Designing a minibinder against an FP protein from Obtectomera

How does a small protein grip a surface that mixes exposed strand edges, greasy side chains and many positive charges? Backbone hydrogen bonds, nonpolar packing and salt bridges are all available, but each must repay the cost of displacing water. The target is an FP protein N-terminal domain-containing protein from Obtectomera, possibly just one domain of it. Nothing here was tested at the bench: structures and effects on binding are all model predictions.

Target sequence: MALKDLRKVVTAVALELNVDQSDIQSIQRLPGTKTGTIQIGMKNTLARKQWIDASREKKITAGVLLPDIPREVAENRIYVREALTKYTKTLLYNAKAQLNKLFGYIWCRDGKVCVRRESNSKIYYIRSLNDIDQLLKTT

Starting binder, 69 residues: YSEEDAKKSITIFQYDKEYAREFAKKHGINIKAIIEEDPDEEYSYGMFKIIDENGKAYYFFADDDELIQ

Predicted complex (target, then binder):
């Protein structure tokens, strides 16, 4: 029953994004989370990129995916993002916490934590906590 | 999971304010505001920002309930 509901959500997302479900190799609920986060293993990095790119083009809410869910959660935004390692999550958190006053843009793409001061400014890559410390010293 | 597995994986998640309230309760935070970091889809990644009654900010990932900072 829970696995059926999980596949129902994944199918609905694929239909909304107009992406191919044939590239899915695995579907599982991440253990230890209360939010119902779903991890999907893909056949290759191209399939992964196609789903992520489509998600960035089209905003999805829970009510659109599952019309029969409670109204109080129907407007919750649904995101499809790259899976991050714990190390990358740590870098992204620390970059946002320590650099947000100095860098207007802090994000992650393709497993890399990126920062820039303002639009069209140089992009810096954060590969370690030391890189954050170095940026703080030069600013 | 490994960095190689992450390169082939995606995460589907929702921003659910009730989860943020549960996180605050677990960590003893008196909430003044809950902010979803999503003014721009490209710069958002599954983080809630909670502002307590004193103006202090707390951040956490939607798929991780550990307090950072």
């Amino acid at each position: 029953m829970a696995l059926k509901d999980l596949r129902k959500v994944v199918t609905a997302v694929a239909l909304e994004l107009n992406v191919d479900q044939s590239d899915i190799q695995s579907i599982q609920r991440l253990p230890g989370t209360k939010t119902g986060t779903i991890q999907i293993g893909m056949k290759n990095t191209l399939a992964r990129k196609q789903w992520i790119d489509a998600s960035r083009e089209k905003k999805i809410t829970a009510g659109v995916l599952l019309p029969d869910i409670p109204r109080e959660v129907a407007e919750n935004r649904i995101y499809v993002r790259e899976a991050l390692t714990k190390y990358t999550k740590t870098l992204l958190y620390n970059a946002k916490a320590q650099l947000n006053k100095l860098f207007g843009y802090i994000w992650c793409r393709d497993g890399k934590v990126c920062v820039r001061r303002e639009s069209n400014s140089k992009i810096y890559y954060i590969r370690s906590l030391n890189d954050i410390d170095q940026l703080l010293k030069t600013t | 999971y490994s960095e190689e597995d992450a390169k082939k994986s995606i995460t589907i998640f929702q921003y659910d304010k009730e989860y943020a309230r549960e996180f605050a309760k677990k960590h003893g935070i008196n909430i003044k505001a809950i902010i979803e970091e999503d003014p721009d889809e490209e710069y958002s990644y599954g983080m809630f920002k909670i502002i307590d009654e004193n103006g202090k900010a707390y951040y956490f990932f939607a798929d991780d309930d550990e307090l950072i900072q």

The binder's first strand pairs with the target's strands, while its later loops lie against the target helix bearing Lys89, Leu92, Tyr93 and Lys96. Each trial changes the current lead, initially the starting design, and is compared with it. Changes always name binder residues.

1. What does Y19W + M47F + F61Y do? Tyr19 rests on the target's Lys34 and Thr35, Met47 on its Tyr93 and Lys96, and Phe61 on its Lys89 and Leu92. Predicted binding is about the same. Phe47 gains the target's Leu92, while Tyr61 leaves it and hydrogen-bonds to the Lys89 backbone; Trp19 keeps only Lys34. The larger side chains seem to redistribute contact without adding much.

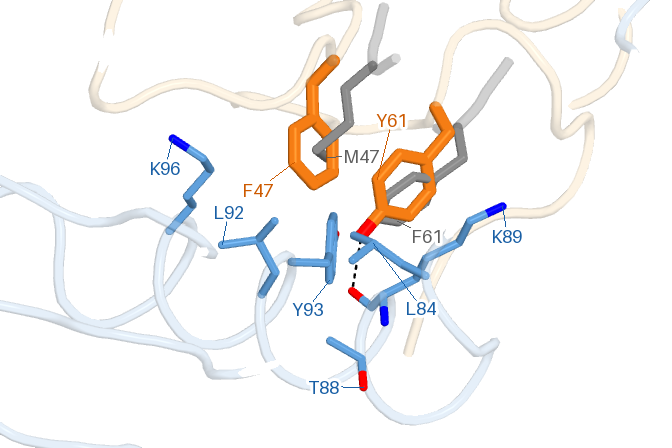
F61Y and M47F near the target's Lys89, Leu92, Tyr93 and Lys96, with old side chains gray, new ones orange and target residues blue. These views use one predicted model apiece and draw its polar contacts as dashes; the text goes by what most predictions agree on, which may be fewer bonds.

2. How does Y19R + D63R fare? Tyr19 touches the target's Lys34 and Thr35; Asp63 touches its Thr37 and forms a salt bridge with its Lys89. The design ranks about level. Arg19 retains Thr35, and Arg63 reaches the target's Leu84 and the backbone of Glu82. These contacts may offset the lost bridge.

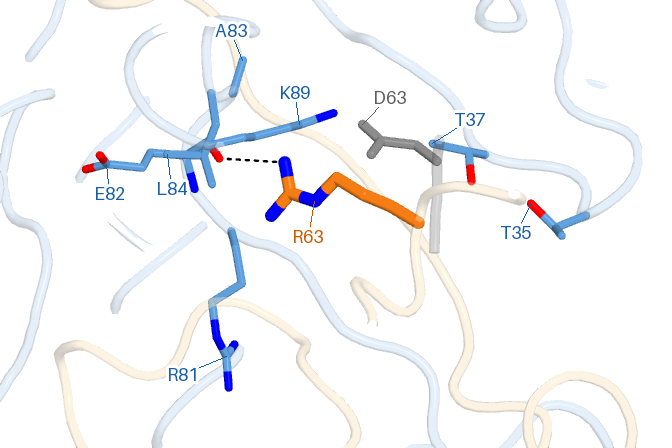
D63R among the target's Thr37, Glu82, Leu84 and Lys89.

3. What follows from F13I + Q14R + E41M? Phe13 lies on the target's Thr37, Tyr79 and Arg81, Gln14 hydrogen-bonds to its Asn76, and Glu41 pairs with its Arg77 and Arg81. Computed binding hardly moves. Ile13 keeps the backbone bond to Tyr79 but packs only on Arg81, Arg14 lies against the target's Asn76 and Ile78, and Met41 has no lasting partner. Exposed salt bridges may be worth little when water competes for the charges.

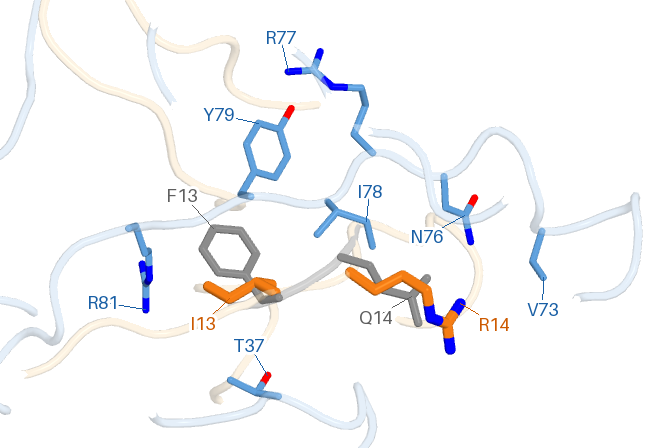
F13I and Q14R beside the target's Asn76, Ile78, Tyr79 and Arg81.

4. Does E41A + I68M matter? Glu41 bridges to the target's Arg77 and Arg81, while Ile68 packs against its Tyr93 and hydrogen-bonds to it through the backbone. Predicted binding stays level. Ala41 makes no steady contact, again suggesting dispensable bridges. Met68 loses the hydrogen bond but touches the target's Thr90 as well as Tyr93.

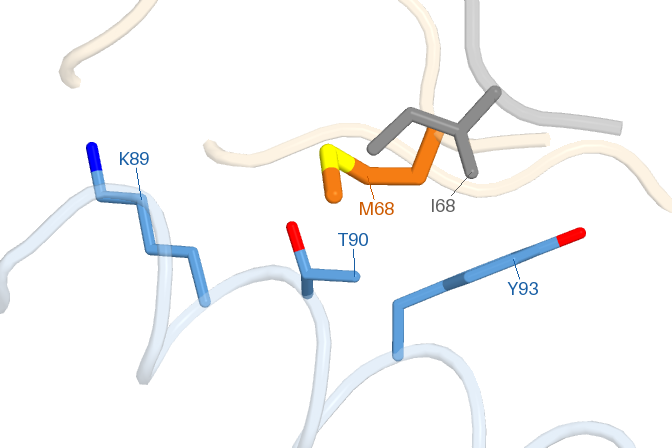
I68M near the target's Lys89, Thr90 and Tyr93.

5. What about Y15F + E37V? Tyr15 packs on the target's Tyr79 and pairs backbones with its Arg77; Glu37 forms a salt bridge with its Lys96. The ranking is essentially unchanged. Phe15 only grazes the target and Val37 loses touch, while the binder's Ser9 gains a hydrogen bond to the target's Gln39. Neither original side chain appears essential.

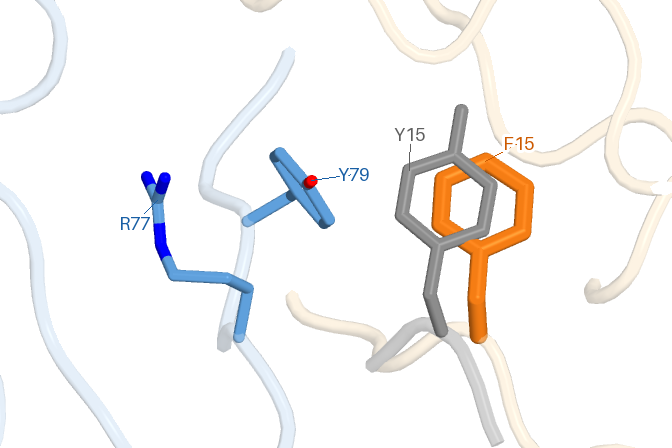
Y15F beside the target's Arg77 and Tyr79.

6. Where does E41Y + D63F + I68L lead? The old residues engage the target's Arg77 and Arg81, its Thr37 and Lys89, and its Tyr93, respectively. Computed binding is much as before. Tyr41 finds the target's Tyr105 and Arg116, Phe63 packs on Thr37 and Lys89, and Leu68 stays on Tyr93. Rings can lie along lysine and arginine side chains, perhaps compensating for the charge pairs removed.

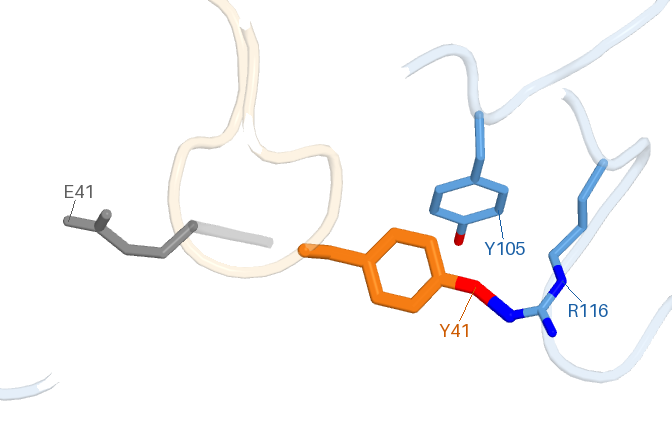
E41Y near the target's Tyr105 and Arg116, with the old binder laid onto the new pose.

7. What does K8R do alone? Lys8 shares a backbone hydrogen bond with the target's Met42. The design ranks about the same. Arg8 keeps that bond, adds hydrogen bonds to the target's Gln25 and the Met42 backbone, and touches its Asn44. Such surface bonds probably just replace bonds to water.

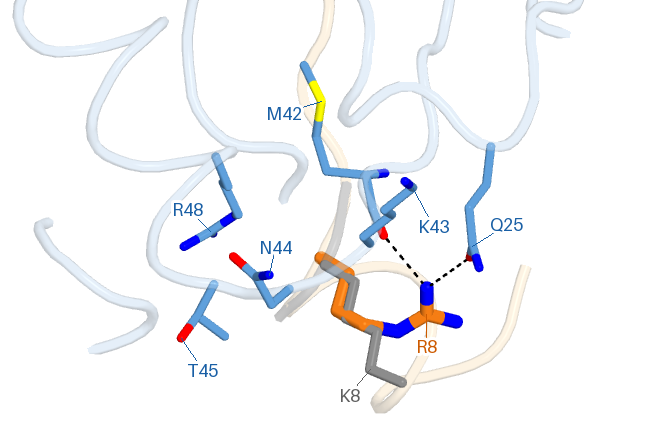
K8R near the target's Gln25, Met42 and Asn44.

8. How does K8I + I10A + I68L compare? Lys8 pairs with the target's Met42 backbone, and Ile68 rests on its Tyr93. Ile10 sits among the target's Ile40, Met42, Arg48, Trp51, Ile52 and Val80. Predicted binding shows no clear change. Ala10 touches only Ile40, Ile8 adds the target's Asn44, and Leu68 keeps Tyr93. Backbone pairing survives and may hold the strand in place, but the contacts do not explain why so much lost packing goes unpunished.

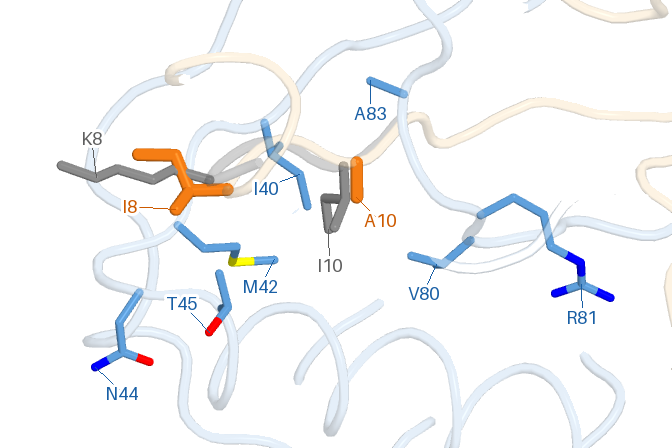
I10A and K8I near the target's Ile40, Met42, Asn44 and Val80.

9. What comes of I12L + Y43L + Y59L? Ile12 packs on the target's Val13 and Ile40, Tyr43 on its Tyr105 and Trp107, and Tyr59 on its Tyr93. Computed binding holds steady. The leucines keep these partners, with Leu12 adding the target's Ile38 and Val80 and Leu59 its Ala97. The binder's Tyr15 loses its backbone bond, however, so gains and losses may cancel.

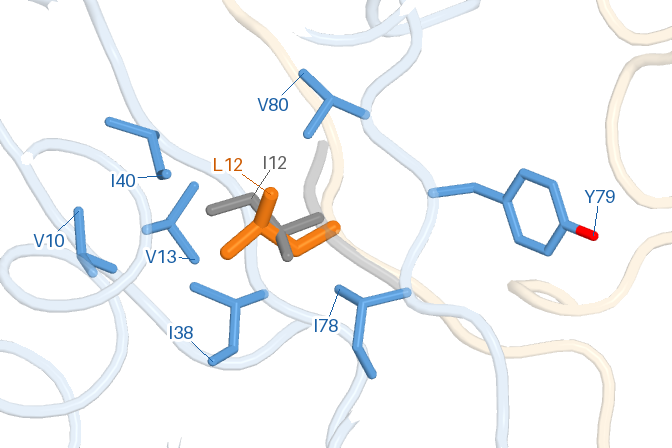
I12L among the target's Val13, Ile38, Ile40 and Val80.

10. Does E3D make a difference? Glu3, in the binder's first helix, just brushes the target's Thr85. The ranking stays about where it was. Asp3 is equally peripheral, so shortening the side chain probably alters little that the target encounters.

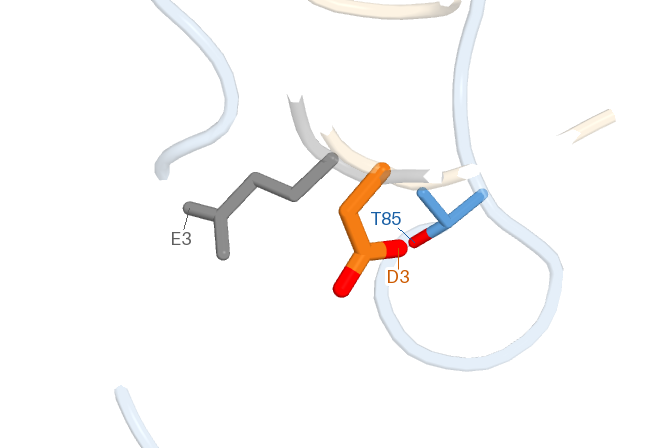
E3D near the target's Thr85.

11. How does F13I + E22Q + D38E turn out? Phe13 covers the target's Thr37, Tyr79 and Arg81, Glu22 grazes its Lys34, and Asp38 has no steady partner. Predicted binding is neither stronger nor weaker. Ile13 again keeps Arg81 and the backbone bond to Tyr79, while Gln22 and Glu38 make no lasting contact. Position 13 seems not to require a ring.

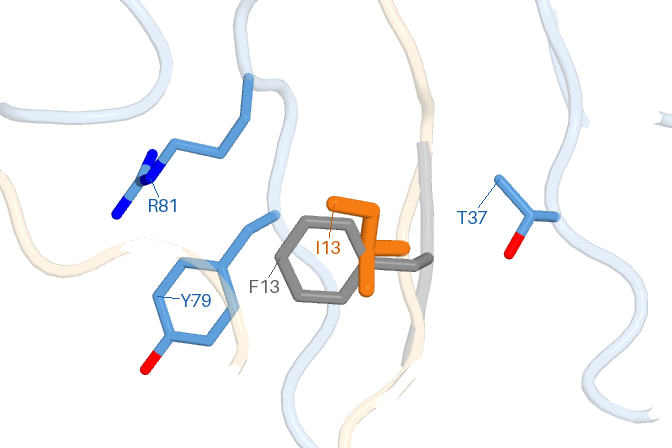
F13I against the target's Thr37, Tyr79 and Arg81.

12. What does Q14M + I68V do? Gln14 hydrogen-bonds to the target's Asn76, and Ile68 lies on its Tyr93. The pair is predicted to strengthen binding, and this design becomes the current lead. Met14 packs on the target's Asn76 and Ile78, while Val68 preserves the Tyr93 contacts. Arg14 also reached Ile78 without a gain, so an uncharged, greasy chain may suit this spot better, although neither change was tried alone.

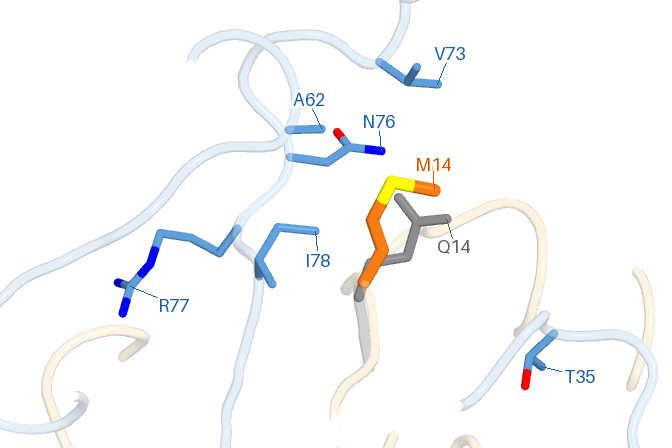
Q14M near the target's Val73, Asn76 and Ile78.

13. What happens with K8R + T11Y + S44D? Lys8 contacts the target's Met42 and Asn44, Thr11 touches its Ala83 and pairs backbones with its Arg81, and Ser44 has no steady contact. Computed binding goes up, and all three changes are carried forward. Tyr11 spreads over the target's Leu30, Thr37, Gln39 and Ala83, Asp44 reaches its Cys108, and Arg8 adds a bond to the Met42 backbone. Since K8R alone made no difference earlier, the ring's broad coverage or the new aspartate is the likelier cause.

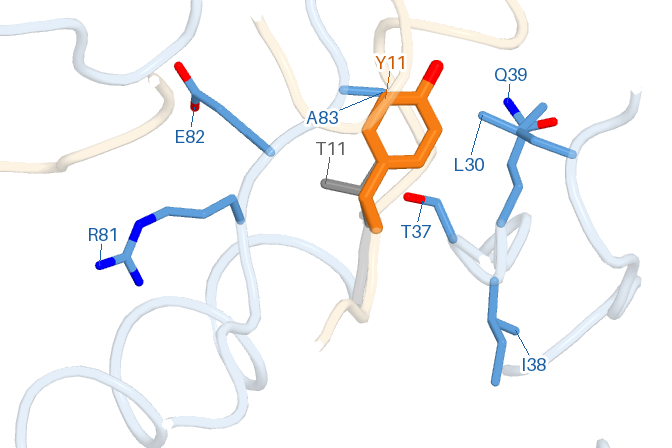
T11Y among the target's Leu30, Thr37, Gln39 and Ala83.

14. What is the effect of Y45P? In the current lead, the loop residue Tyr45 contacts the target only through a backbone hydrogen bond to Arg81. The design ranks better and takes over as the current lead. Pro45 packs on the target's Tyr79 and Arg81, and the neighboring Asp44 now touches its Leu92. Proline restricts the backbone, so it may hold this loop in a shape that fits.

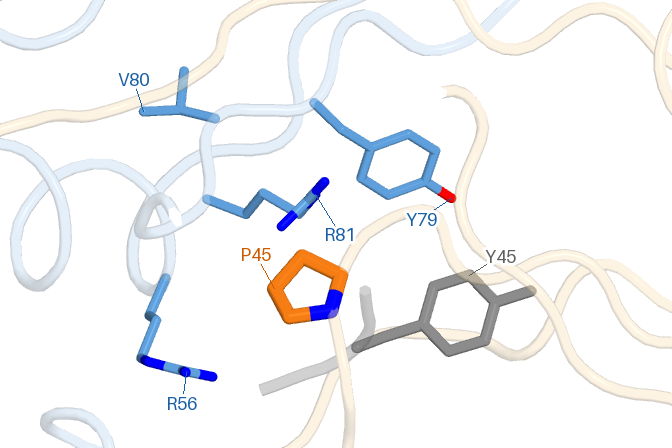
Y45P beside the target's Tyr79 and Arg81.

15. How does Y1F + E41F + Y59F fare? Tyr1 now has no steady contact, Glu41 hydrogen-bonds through its backbone to the target's Arg109, and Tyr59 touches the target's Lys96. Predicted binding is stronger, making this the current lead. Phe1 meets the target's Ala83, Phe59 lies along its Tyr93, Lys96 and Ala97, and Phe41 has no lasting partner. Dropping the hydroxyls may let the rings settle on nonpolar surface, but no single change can be credited.

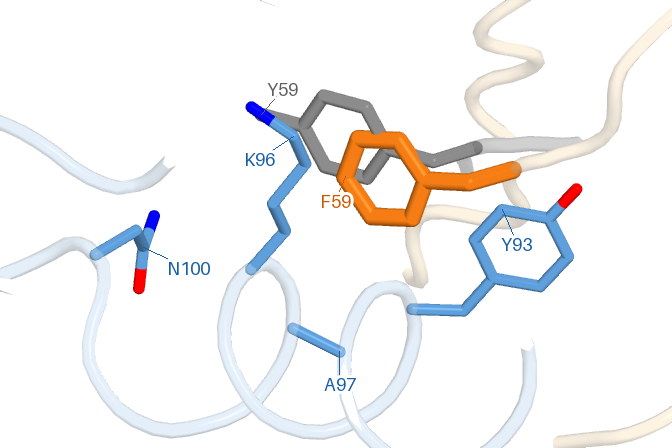
Y59F against the target's Tyr93, Lys96 and Ala97.

16. What follows from E3D + D64F + D65E? Glu3 brushes the target's Thr85, and Asp65 touches its Gly32. Asp64 packs on the target's Lys89 and Tyr93, forming a salt bridge to the first and a hydrogen bond to the second. Computed binding goes down sharply, so the current lead stands. Phe64 makes no steady contact, Glu65 only grazes Gly32, and Asp3 remains marginal. The binder's Asp44 also loses the target's Lys96 and Trp107. E3D was harmless alone, which points to the loop changes, most plausibly the loss of Asp64's polar network.

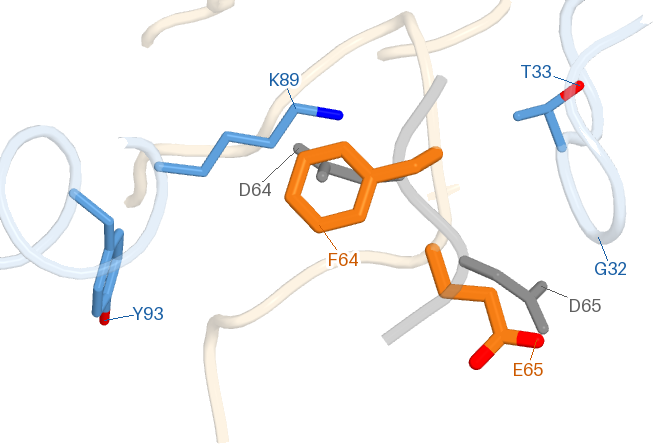
D64F and D65E near the target's Gly32, Lys89 and Tyr93.

The best design comes from trial 15 and carries Y1F + K8R + T11Y + Q14M + E41F + S44D + Y45P + Y59F + I68V. It ranks far better than the start, and its interface is predicted with confidence.

Final binder: FSEEDAKRSIYIFMYDKEYAREFAKKHGINIKAIIEEDPDFEYDPGMFKIIDENGKAYFFFADDDELVQ

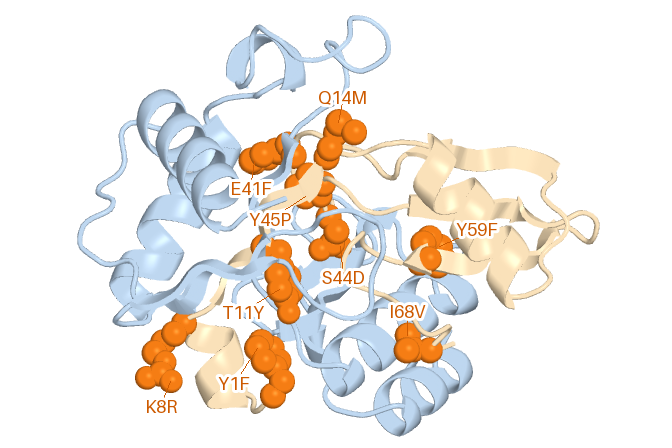
The final complex, with the target pale blue, the binder pale orange and side chains that differ from the start as orange spheres.

What does this target want? The predictions favor a binder whose residues 8 to 15 pair backbones with the target's Ile38 to Met42 and Arg77 to Ala83. Along that stretch, they favor nonpolar side chains at 10, 12 and 13, where size is flexible, tyrosine at 11, and methionine at 14 toward the target's Val73 and Ile78. In the binder's loop, they favor proline at 45, the only gain isolated to one change, beside an aspartate at 44 that pairs with the target's Arg81 and Lys96.

The target's helix around Tyr93 is best covered, in these models, by nonpolar residues at binder positions 47, 59, 61 and 68, with Asp64 engaging the target's Lys89 and Tyr93. Avoid replacing Asp64 and Asp65 together, particularly with a bulky uncharged ring at 64. Avoid relying on contact alone as well: extra surface hydrogen bonds at position 8 brought no predicted gain, and the starting salt bridges at 37, 41 and 63 could be traded away at no evident cost.